# Tuning a nanobody against a Synechococcus DUF1330 protein

The target is a DUF1330 domain-containing protein from an unclassified Synechococcus.

Target sequence: MAKGYWNVAGSITNPEGMGAYLTAAQPYLAKCGARFLCRDLQTDVREGTAGHLTVIIEFESLAAAQAAYEAPEYQEMLKLRQPHSDVSLSIIEEGDHAGH

Starting nanobody, numbered sequentially along the chain: QVQLVESGGGLVQAGGSLRLSCAASGFTSNILSMGWYRQAPGKQRELVAAISSDGGTKYADFVKGRFTISRGNAKNTVYLQMNSLSVEDTAVYYCATLIRIGPLLEYEEYWGQGTQVTVSS

Predicted structure:
């Protein structure tokens, strides 16, 4: 089954305020079957704009990645991080979807 | 290194209260958060409550206003006041902390050994 991913890029603007989100999110993502493929705090930006943080989280499928984000529990958690960060989160599916 | 010691667990009748304490020792100047988790036999470990260094809190939905997380004046101690306990709250309760080790949110996670809470009907 094709994997799903959270593709996160951005910056932490107030590290001291992130603690509650970090504490809550880890067990939540584990419960969702998620795995951190990448968590880079010093992103090497070569072109365009991005922040210092890049996170790639793998889920069992696109549907699982979408459900994890849409769940009421996660929607409450994101309120813990949004005042302290400036990130883009997109959800993508494994594979080359631009080809033939 | 940081060490966490939980206390305050025990046996209590349903409807009763307990107050858990967790003291952090070692290099504790950069605590990002402290929190409580629990694990009942055959179940996954789950967050109960967390408090960040700026005072923000998060409670699991099952808490339903019954538990309160707070920090002590020394900032290296966290408490969990548990009221209106039921048999469903029976579990080992673990203290955990995130320690910031760098400027960009690099952190280390530390766990206590756990304290048993048993609620009898």
């Amino acid at each position: 089954m094709a994997k799903g991913y959270w593709n996160v890029a951005g910056s932490i603007t107030n590290p001291e305020g992130m603690g509650a989100y970090l504490t809550a999110a880890q067990p939540y993502l584990a419960k969702c079957g998620a795995r951190f493929l990448c968590r880079d705090l010093q992103t090497d930006v070569r072109e365009g704009t991005a922040g210092h943080l890049t996170v790639i989280i793998e889920f069992e499928s696109l549907a699982a990645a979408q459900a994890a984000y849409e769940a009421p529990e996660y929607q409450e958690m994101l309120k813990l991080r949004q005042p302290h960060s400036d990130v883009s989160l997109s959800i993508i599916e494994e594979g080359d979807h631009a080809g033939h | 290194q940081v060490q966490l010691v939980e206390s305050g667990g025990g046996l209590v009748q349903a409807g009763g209260s307990l107050r858990l304490s967790c003291a952090a020792s070692g290099f504790t100047s950069n605590i990002l958060s402290m929190g409580w988790y629990r694990q009942a036999p055959g179940k996954q470990r789950e967050l109960v409550a967390a408090i960040s260094s700026d005072g923000g809190t998060k409670y699991a939905d099952f808490v339903k206003g019954r538990f309160t997380i707070s920090r002590g004046n020394a900032k290296n101690t966290v408490y969990l006041q548990m009221n209106s306990l039921s048999v469903e709250d029976t579990a080992v309760y673990y203290c955990a902390t995130l320690i910031r080790i760098g400027p960009l949110l690099e952190y280390e996670e530390y766990w206590g050994q756990g304290t048993q809470v048993t609620v009898s009907s």

Every structure and binding effect here is predicted by computer, and none has been measured in a lab.

## CDR2 and the target helix

Is the nanobody's S52W+S53Y+P103V variant predicted to bind more strongly or more weakly?

Result: Much more weakly. In the starting design, our first template, S52 rests against target G19 and A20, S53 hydrogen-bonds to the backbone of target E16, and P103 grazes target P15. The variant has no reliable bound pose. Aromatic rings may be too big to replace serines so close to the helix, though no mutation is tested alone.

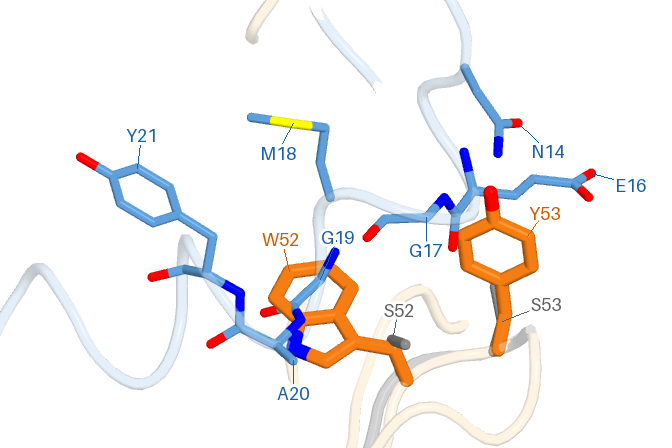
S52W and S53Y laid onto the template's pose, with old side chains in gray, new ones in orange and target residues, including E16, G19 and A20, in blue. Dashes in these pictures mark polar contacts in a single prediction; the discussion ignores those that don't recur across predictions.

How does D54Q affect the modelled bound state?

Result: It is destabilised. Binder D54 only brushes target N14, E16, G17 and H84, yet with glutamine the nanobody cannot be placed with confidence. Such light contacts do not explain the loss.

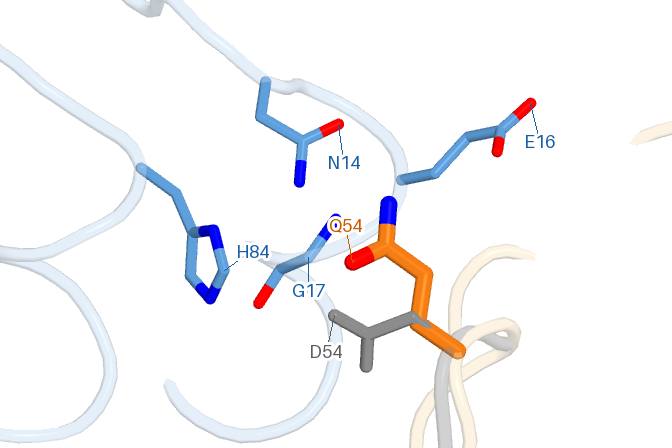
D54Q laid onto the template's pose, near target N14, E16, G17 and H84.

Would A50N be expected to make this binder better or worse?

Result: Worse. The methyl group of binder A50 sits against target T23, and with asparagine the pose becomes uncertain. A larger, polar side chain probably fits this snug spot poorly.

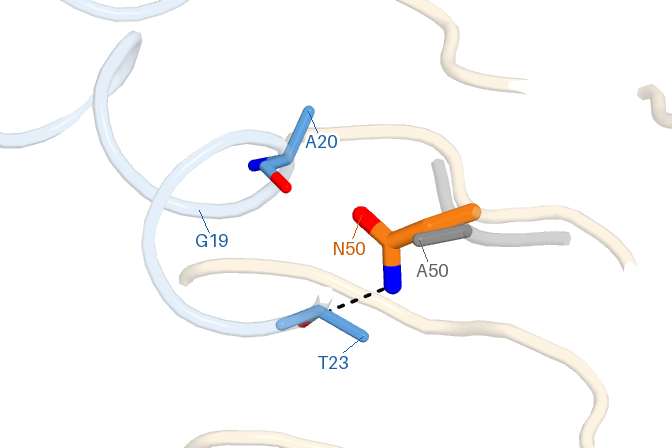
A50N beside target G19, A20 and T23.

What does T57A do to predicted binding?

Result: Nothing notable. Threonine and alanine both just skim target L80, so the threonine hydroxyl seems to add little. The template keeps T57.

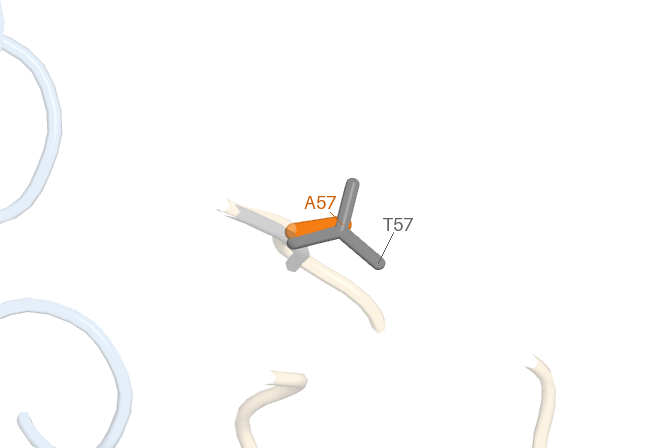
T57A, with no target residue near enough to draw.

## Across the CDR loops

Is S52R+L104F+L105Y bad news for predicted binding?

Result: Yes, it suffers badly. In the template, L104 lies against target L41, Q42 and H52, while L105 nestles among target I12, P15, M18 and L22. No dependable pose emerges for the variant. Arginine may crowd target G19 and A20, or tyrosine may suit the hydrophobic patch poorly, but the effects cannot be separated.

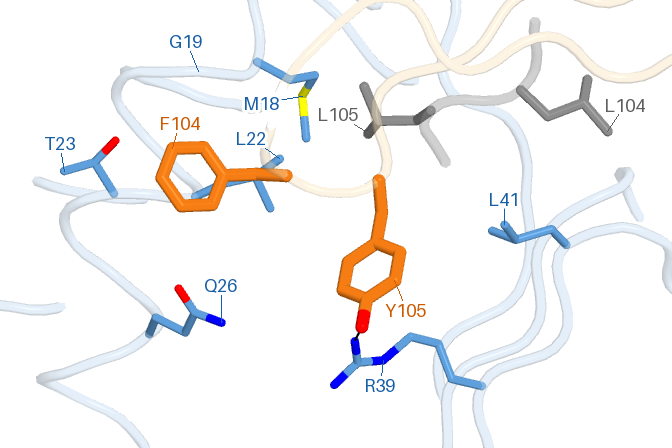
L104F and L105Y with target residues including M18, L22, R39 and L41.

Does T57I+E109A strengthen the binder's modelled hold on the target?

Result: No, it gets much weaker. Binder T57 and E109 make only glancing contact with target L80 and Q26, respectively, which leaves it unclear why the variant lacks a convincing pose.

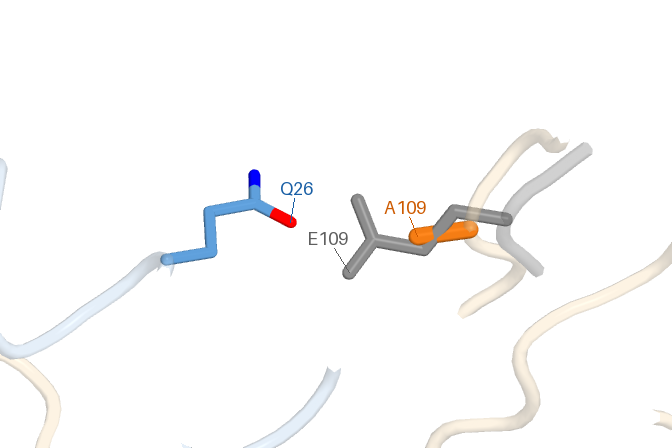
E109A laid onto the template's pose, next to target Q26.

Stronger or weaker: which describes the predicted binding of L32R+S53Q?

Result: Far weaker. Binder L32, in CDR1, lightly touches target P15, E16, G19 and L22, and S53 bonds to the target's E16 backbone. The variant cannot be positioned reliably. Both replacements are longer, so one or both may run out of room against the helix.

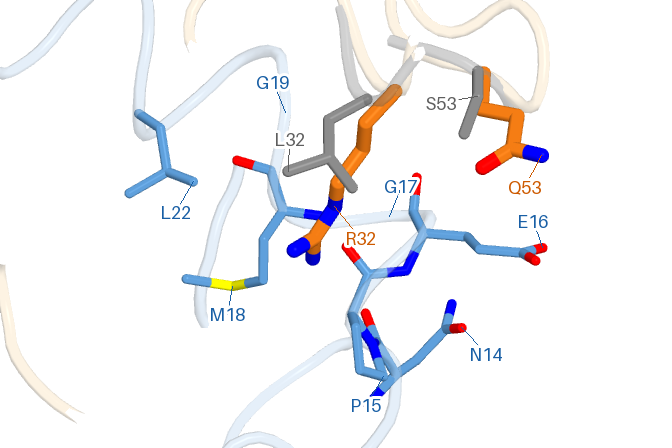
L32R and S53Q laid onto the template's pose, near target P15, E16, G19 and L22.

What is the impact of L32D+S52V+L104G on the computed bound state?

Result: It is greatly destabilised, with no trustworthy pose. Judging from the template, aspartate would bring negative charge near target E16, valine would put a branched group against target G19 and A20, and glycine would give up packing around target L41. Their individual effects are unknown.

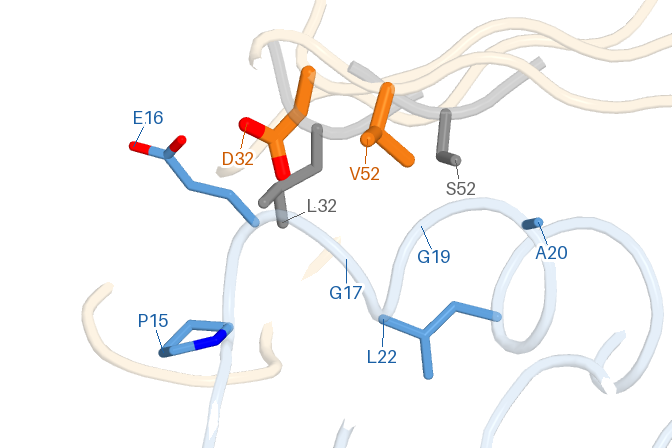
L32D and S52V with target residues including E16, G19, A20 and L22.

Would K58F+R100L make the predicted binding worse or better?

Result: Far better. Binder K58 packs only against target L80, whereas F58 reaches target A24, M77 and L80, a nonpolar surface well suited to an aromatic ring. R100 leans on target P15, but L100 has no lasting contact.

Nearby, binder L47 gains target T23, binder D54 hydrogen-bonds to target H84, and binder S52 trades its packing for a bond to the target's A20 backbone. The contacts point toward F58, though R100L may contribute. Both mutations enter the template.

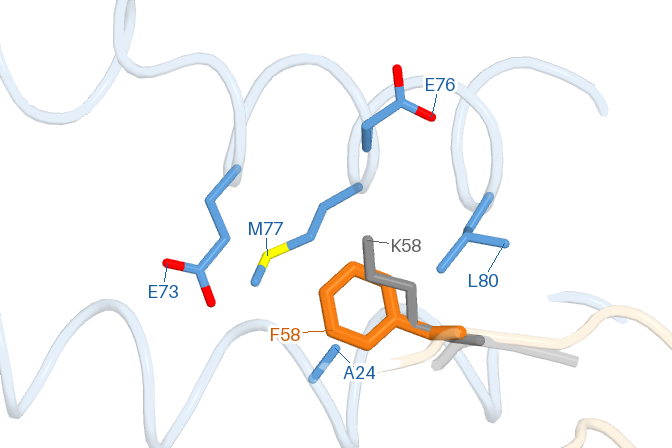
K58F among target A24, E73, M77 and L80.

## CDR3 and its partners in CDR2

What happens to computed binding with F58L+L100V+L105P?

Result: It weakens sharply. Binder L58 keeps target L80 but loses A24 and M77. Binder P105 keeps target I12 but loses P15, M18 and L22. V100, like the leucine before it, makes no steady contact. Shrinking both hydrophobic patches probably outweighs the new contacts CDR2 makes with target E16 and G17.

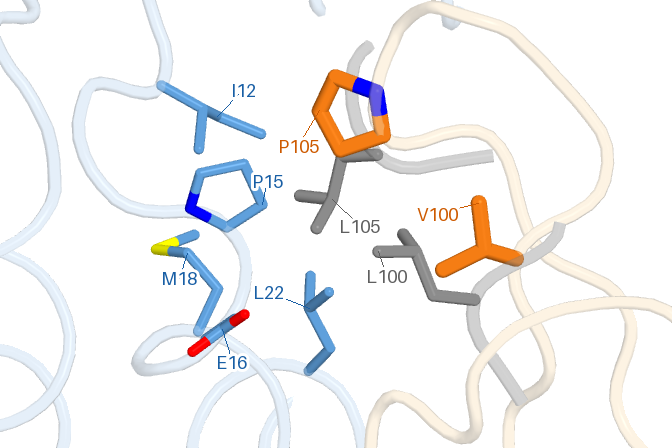
L100V and L105P with target I12, P15, M18 and L22.

Does L100D+Y107I spell trouble for predicted binding?

Result: Yes, it suffers. Binder Y107 lies against target L22 and hydrogen-bonds to target R39, and the shorter, nonpolar isoleucine does neither. Position 100 still has no steady partner, and binder L105 loses target M18. Removing the tyrosine is a plausible cause, though the added charge may also matter.

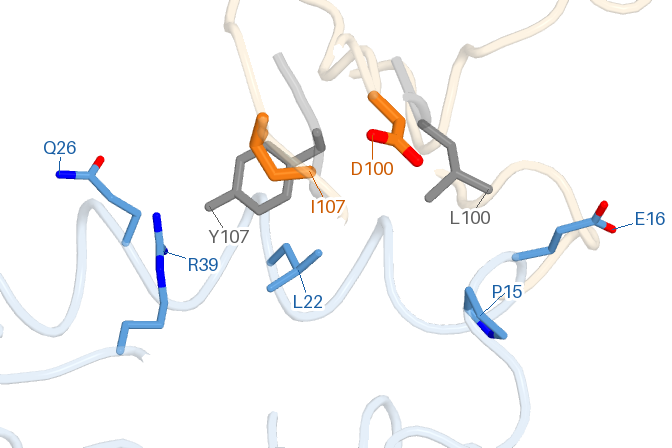
L100D and Y107I with target P15, E16, L22 and R39.

Is L98R+L105Y expected to tighten the binder's grip?

Result: No, it loosens greatly. R98 exchanges leucine's packing against target L22 for hydrogen bonds to that residue's backbone and to target Q26. Y105 retains target I12 and P15 but loses M18 and L22. Binder Y107 also leaves L22, and binder S33 loses its bond to target G19. The new polar contacts apparently cannot replace the hydrophobic cover.

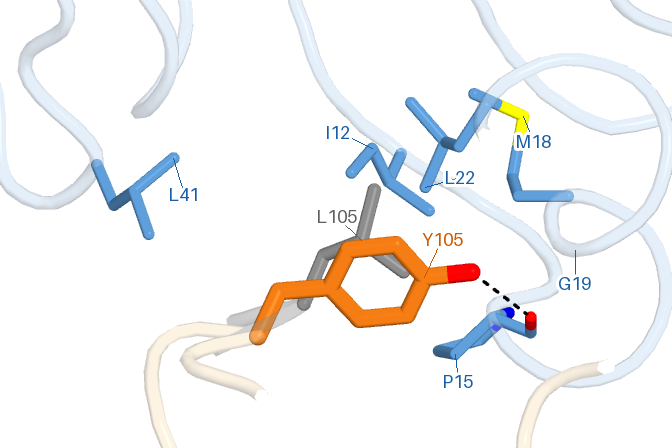
L105Y beside target I12, P15, M18 and L22.

Which word fits the modelled binding of D54Y+Y107Q, stronger or weaker?

Result: Weaker. Binder D54 touches target G17 and bonds to target H84, while Y54 bonds to target N14 and spreads over N14, E16, G17 and H84. Binder Q107, however, loses the bond to target R39 and only grazes target L22. Losing Y107 again accompanies a decline, although Y54 could share the blame despite its broader contact.

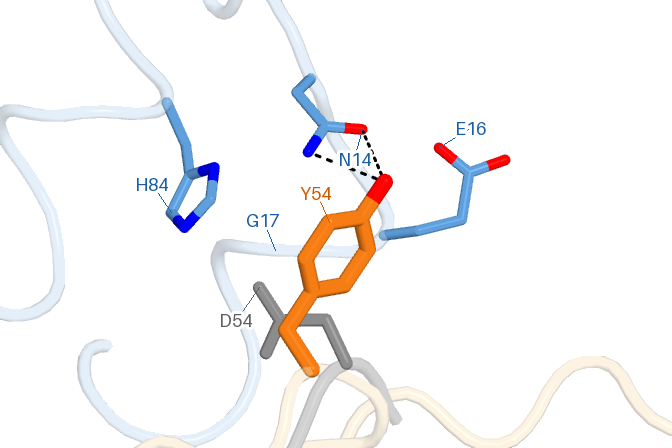
D54Y with target N14, E16, G17 and H84.

How would you describe the effect of L100F+L104E on the predicted complex?

Result: It is destabilised. F100 gains contact with target P15, but E104 gives up leucine's packing against target L41, Q42 and H52, only just reaching H52. Hydrogen bonds from binder S33 to target G19 and from binder D54 to target H84 also disappear. A charge may be unwelcome at 104, or the ring at 100 may shift the binder.

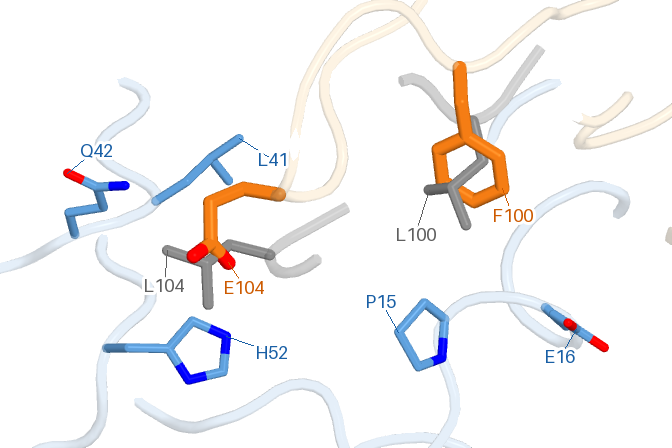
L100F and L104E with target P15, L41, Q42 and H52.

## CDR2 and the edges of the interface

On this template, would D54Q make for a better or worse predicted binder?

Result: Better. Q54 swaps aspartate's hydrogen bond to target H84 for one to target N14, keeps G17 and adds packing against E16. A neutral amide may be a better neighbour for that glutamate. Binder F58 also gains target E73, and binder S52 returns to packing against target G19 and A20.

The same mutation hurts the starting design, so its benefit appears to depend on K58F, R100L or both. Q54 joins the template.

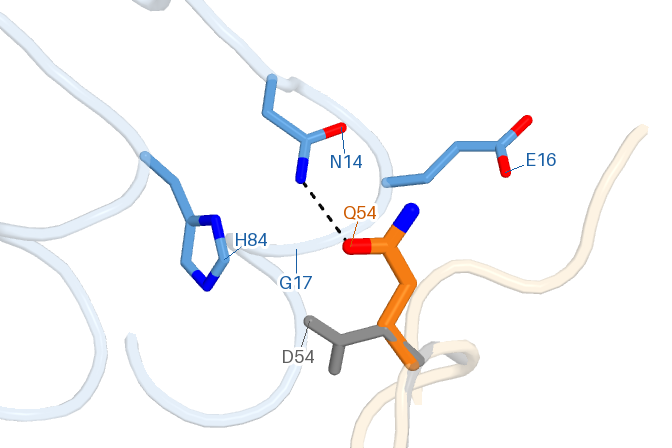
D54Q beside target N14, E16, G17 and H84.

What does A50D+S52K do to modelled binding?

Result: It weakens it severely. Binder A50 and S52 sit close against target T23, G19 and A20, and the variant finds no reliable pose. As earlier mutations at these positions suggest, there is probably little space for larger groups, and burying charge would add a cost.

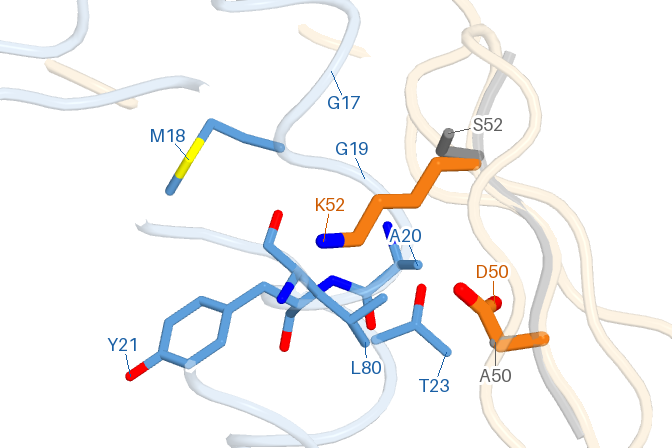
A50D and S52K laid onto the template's pose, near target G19, A20 and T23.

Is T57A+L104G+E108K bad news for computed binding?

Result: No, binding improves. Position 57 still skims target L80, and position 108 has no steady contact before or after. G104 gives up leucine's packing and merely brushes target L41 and H52, while binder S52 loses target A20.

The contacts do not explain the gain, but L104 is evidently dispensable in this combination. All three mutations pass into the template.

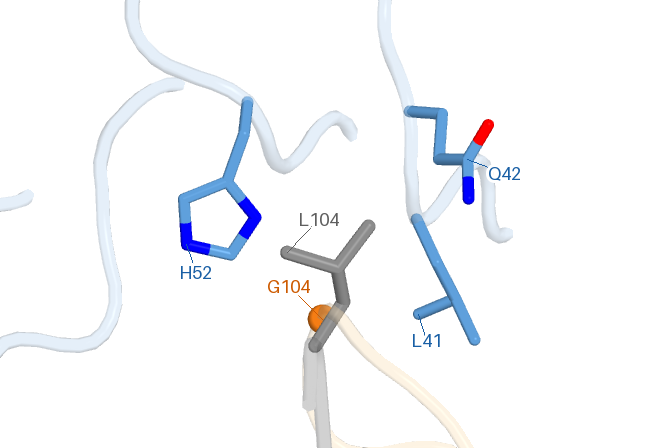
L104G near target L41, Q42 and H52.

Does G56V strengthen the predicted hold on the target?

Result: No, it becomes much weaker. Glycine and valine both lightly touch target A20 and L80, but binder S52 loses target G19 and binder Q54 loses target G17. Glycine allows backbone angles that valine resists, so the mutation may distort the CDR2 turn. The template keeps G56.

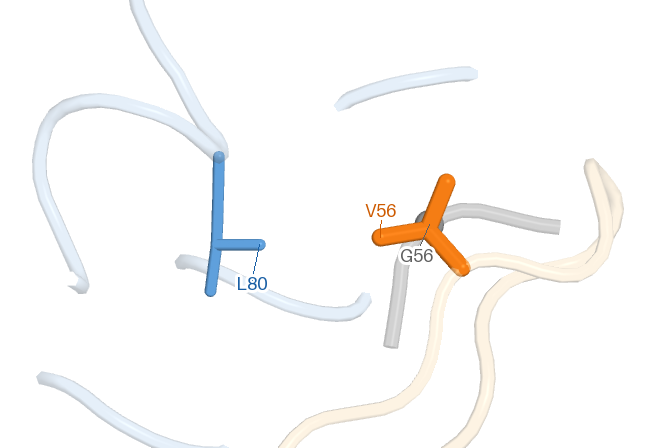
G56V next to target L80.

## What this target wants from a binder

The best design carries D54Q+T57A+K58F+R100L+L104G+E108K. It is predicted to bind far better than the start, and its interface is modelled with confidence.

Final sequence: QVQLVESGGGLVQAGGSLRLSCAASGFTSNILSMGWYRQAPGKQRELVAAISSQGGAFYADFVKGRFTISRGNAKNTVYLQMNSLSVEDTAVYYCATLILIGPGLEYKEYWGQGTQVTVSS

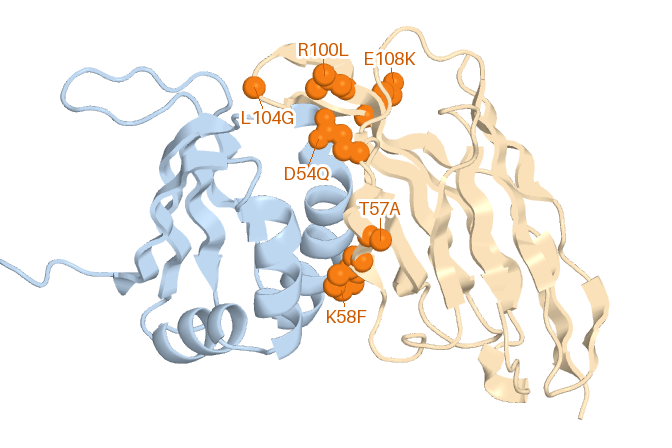
The final complex, with the target in pale blue, the binder in pale orange and side chains that differ from the start as orange spheres.

The predictions favor hydrophobic cover on two patches. Binder F58 spans target A24, E73, M77 and L80. Binder L105 fits among target I12, P15, M18 and L22, with binder L98 and Y107 also covering L22. The evidence for these residues comes from combined mutations, and Y107's bond to target R39 is not among the final contacts.

Along the target helix, the models favor small binder residues: A50 against T23, S52 against G19, S33 bonding to G19 and T23, and S53 bonding to the E16 backbone. Framework Y37 and L47 add packing around target T23, and binder N30 bonds to target E16. Glycine suits binder position 56, and once F58 and L100 are present, glutamine at 54 helps, reaching target N14. Binder positions 100 and 104 need not pack against the target.

The predictions argue against bulk or charge at binder positions 50, 52 and 53, valine at 56, proline or tyrosine at 105, and trading the packing around target L22 for polar contacts.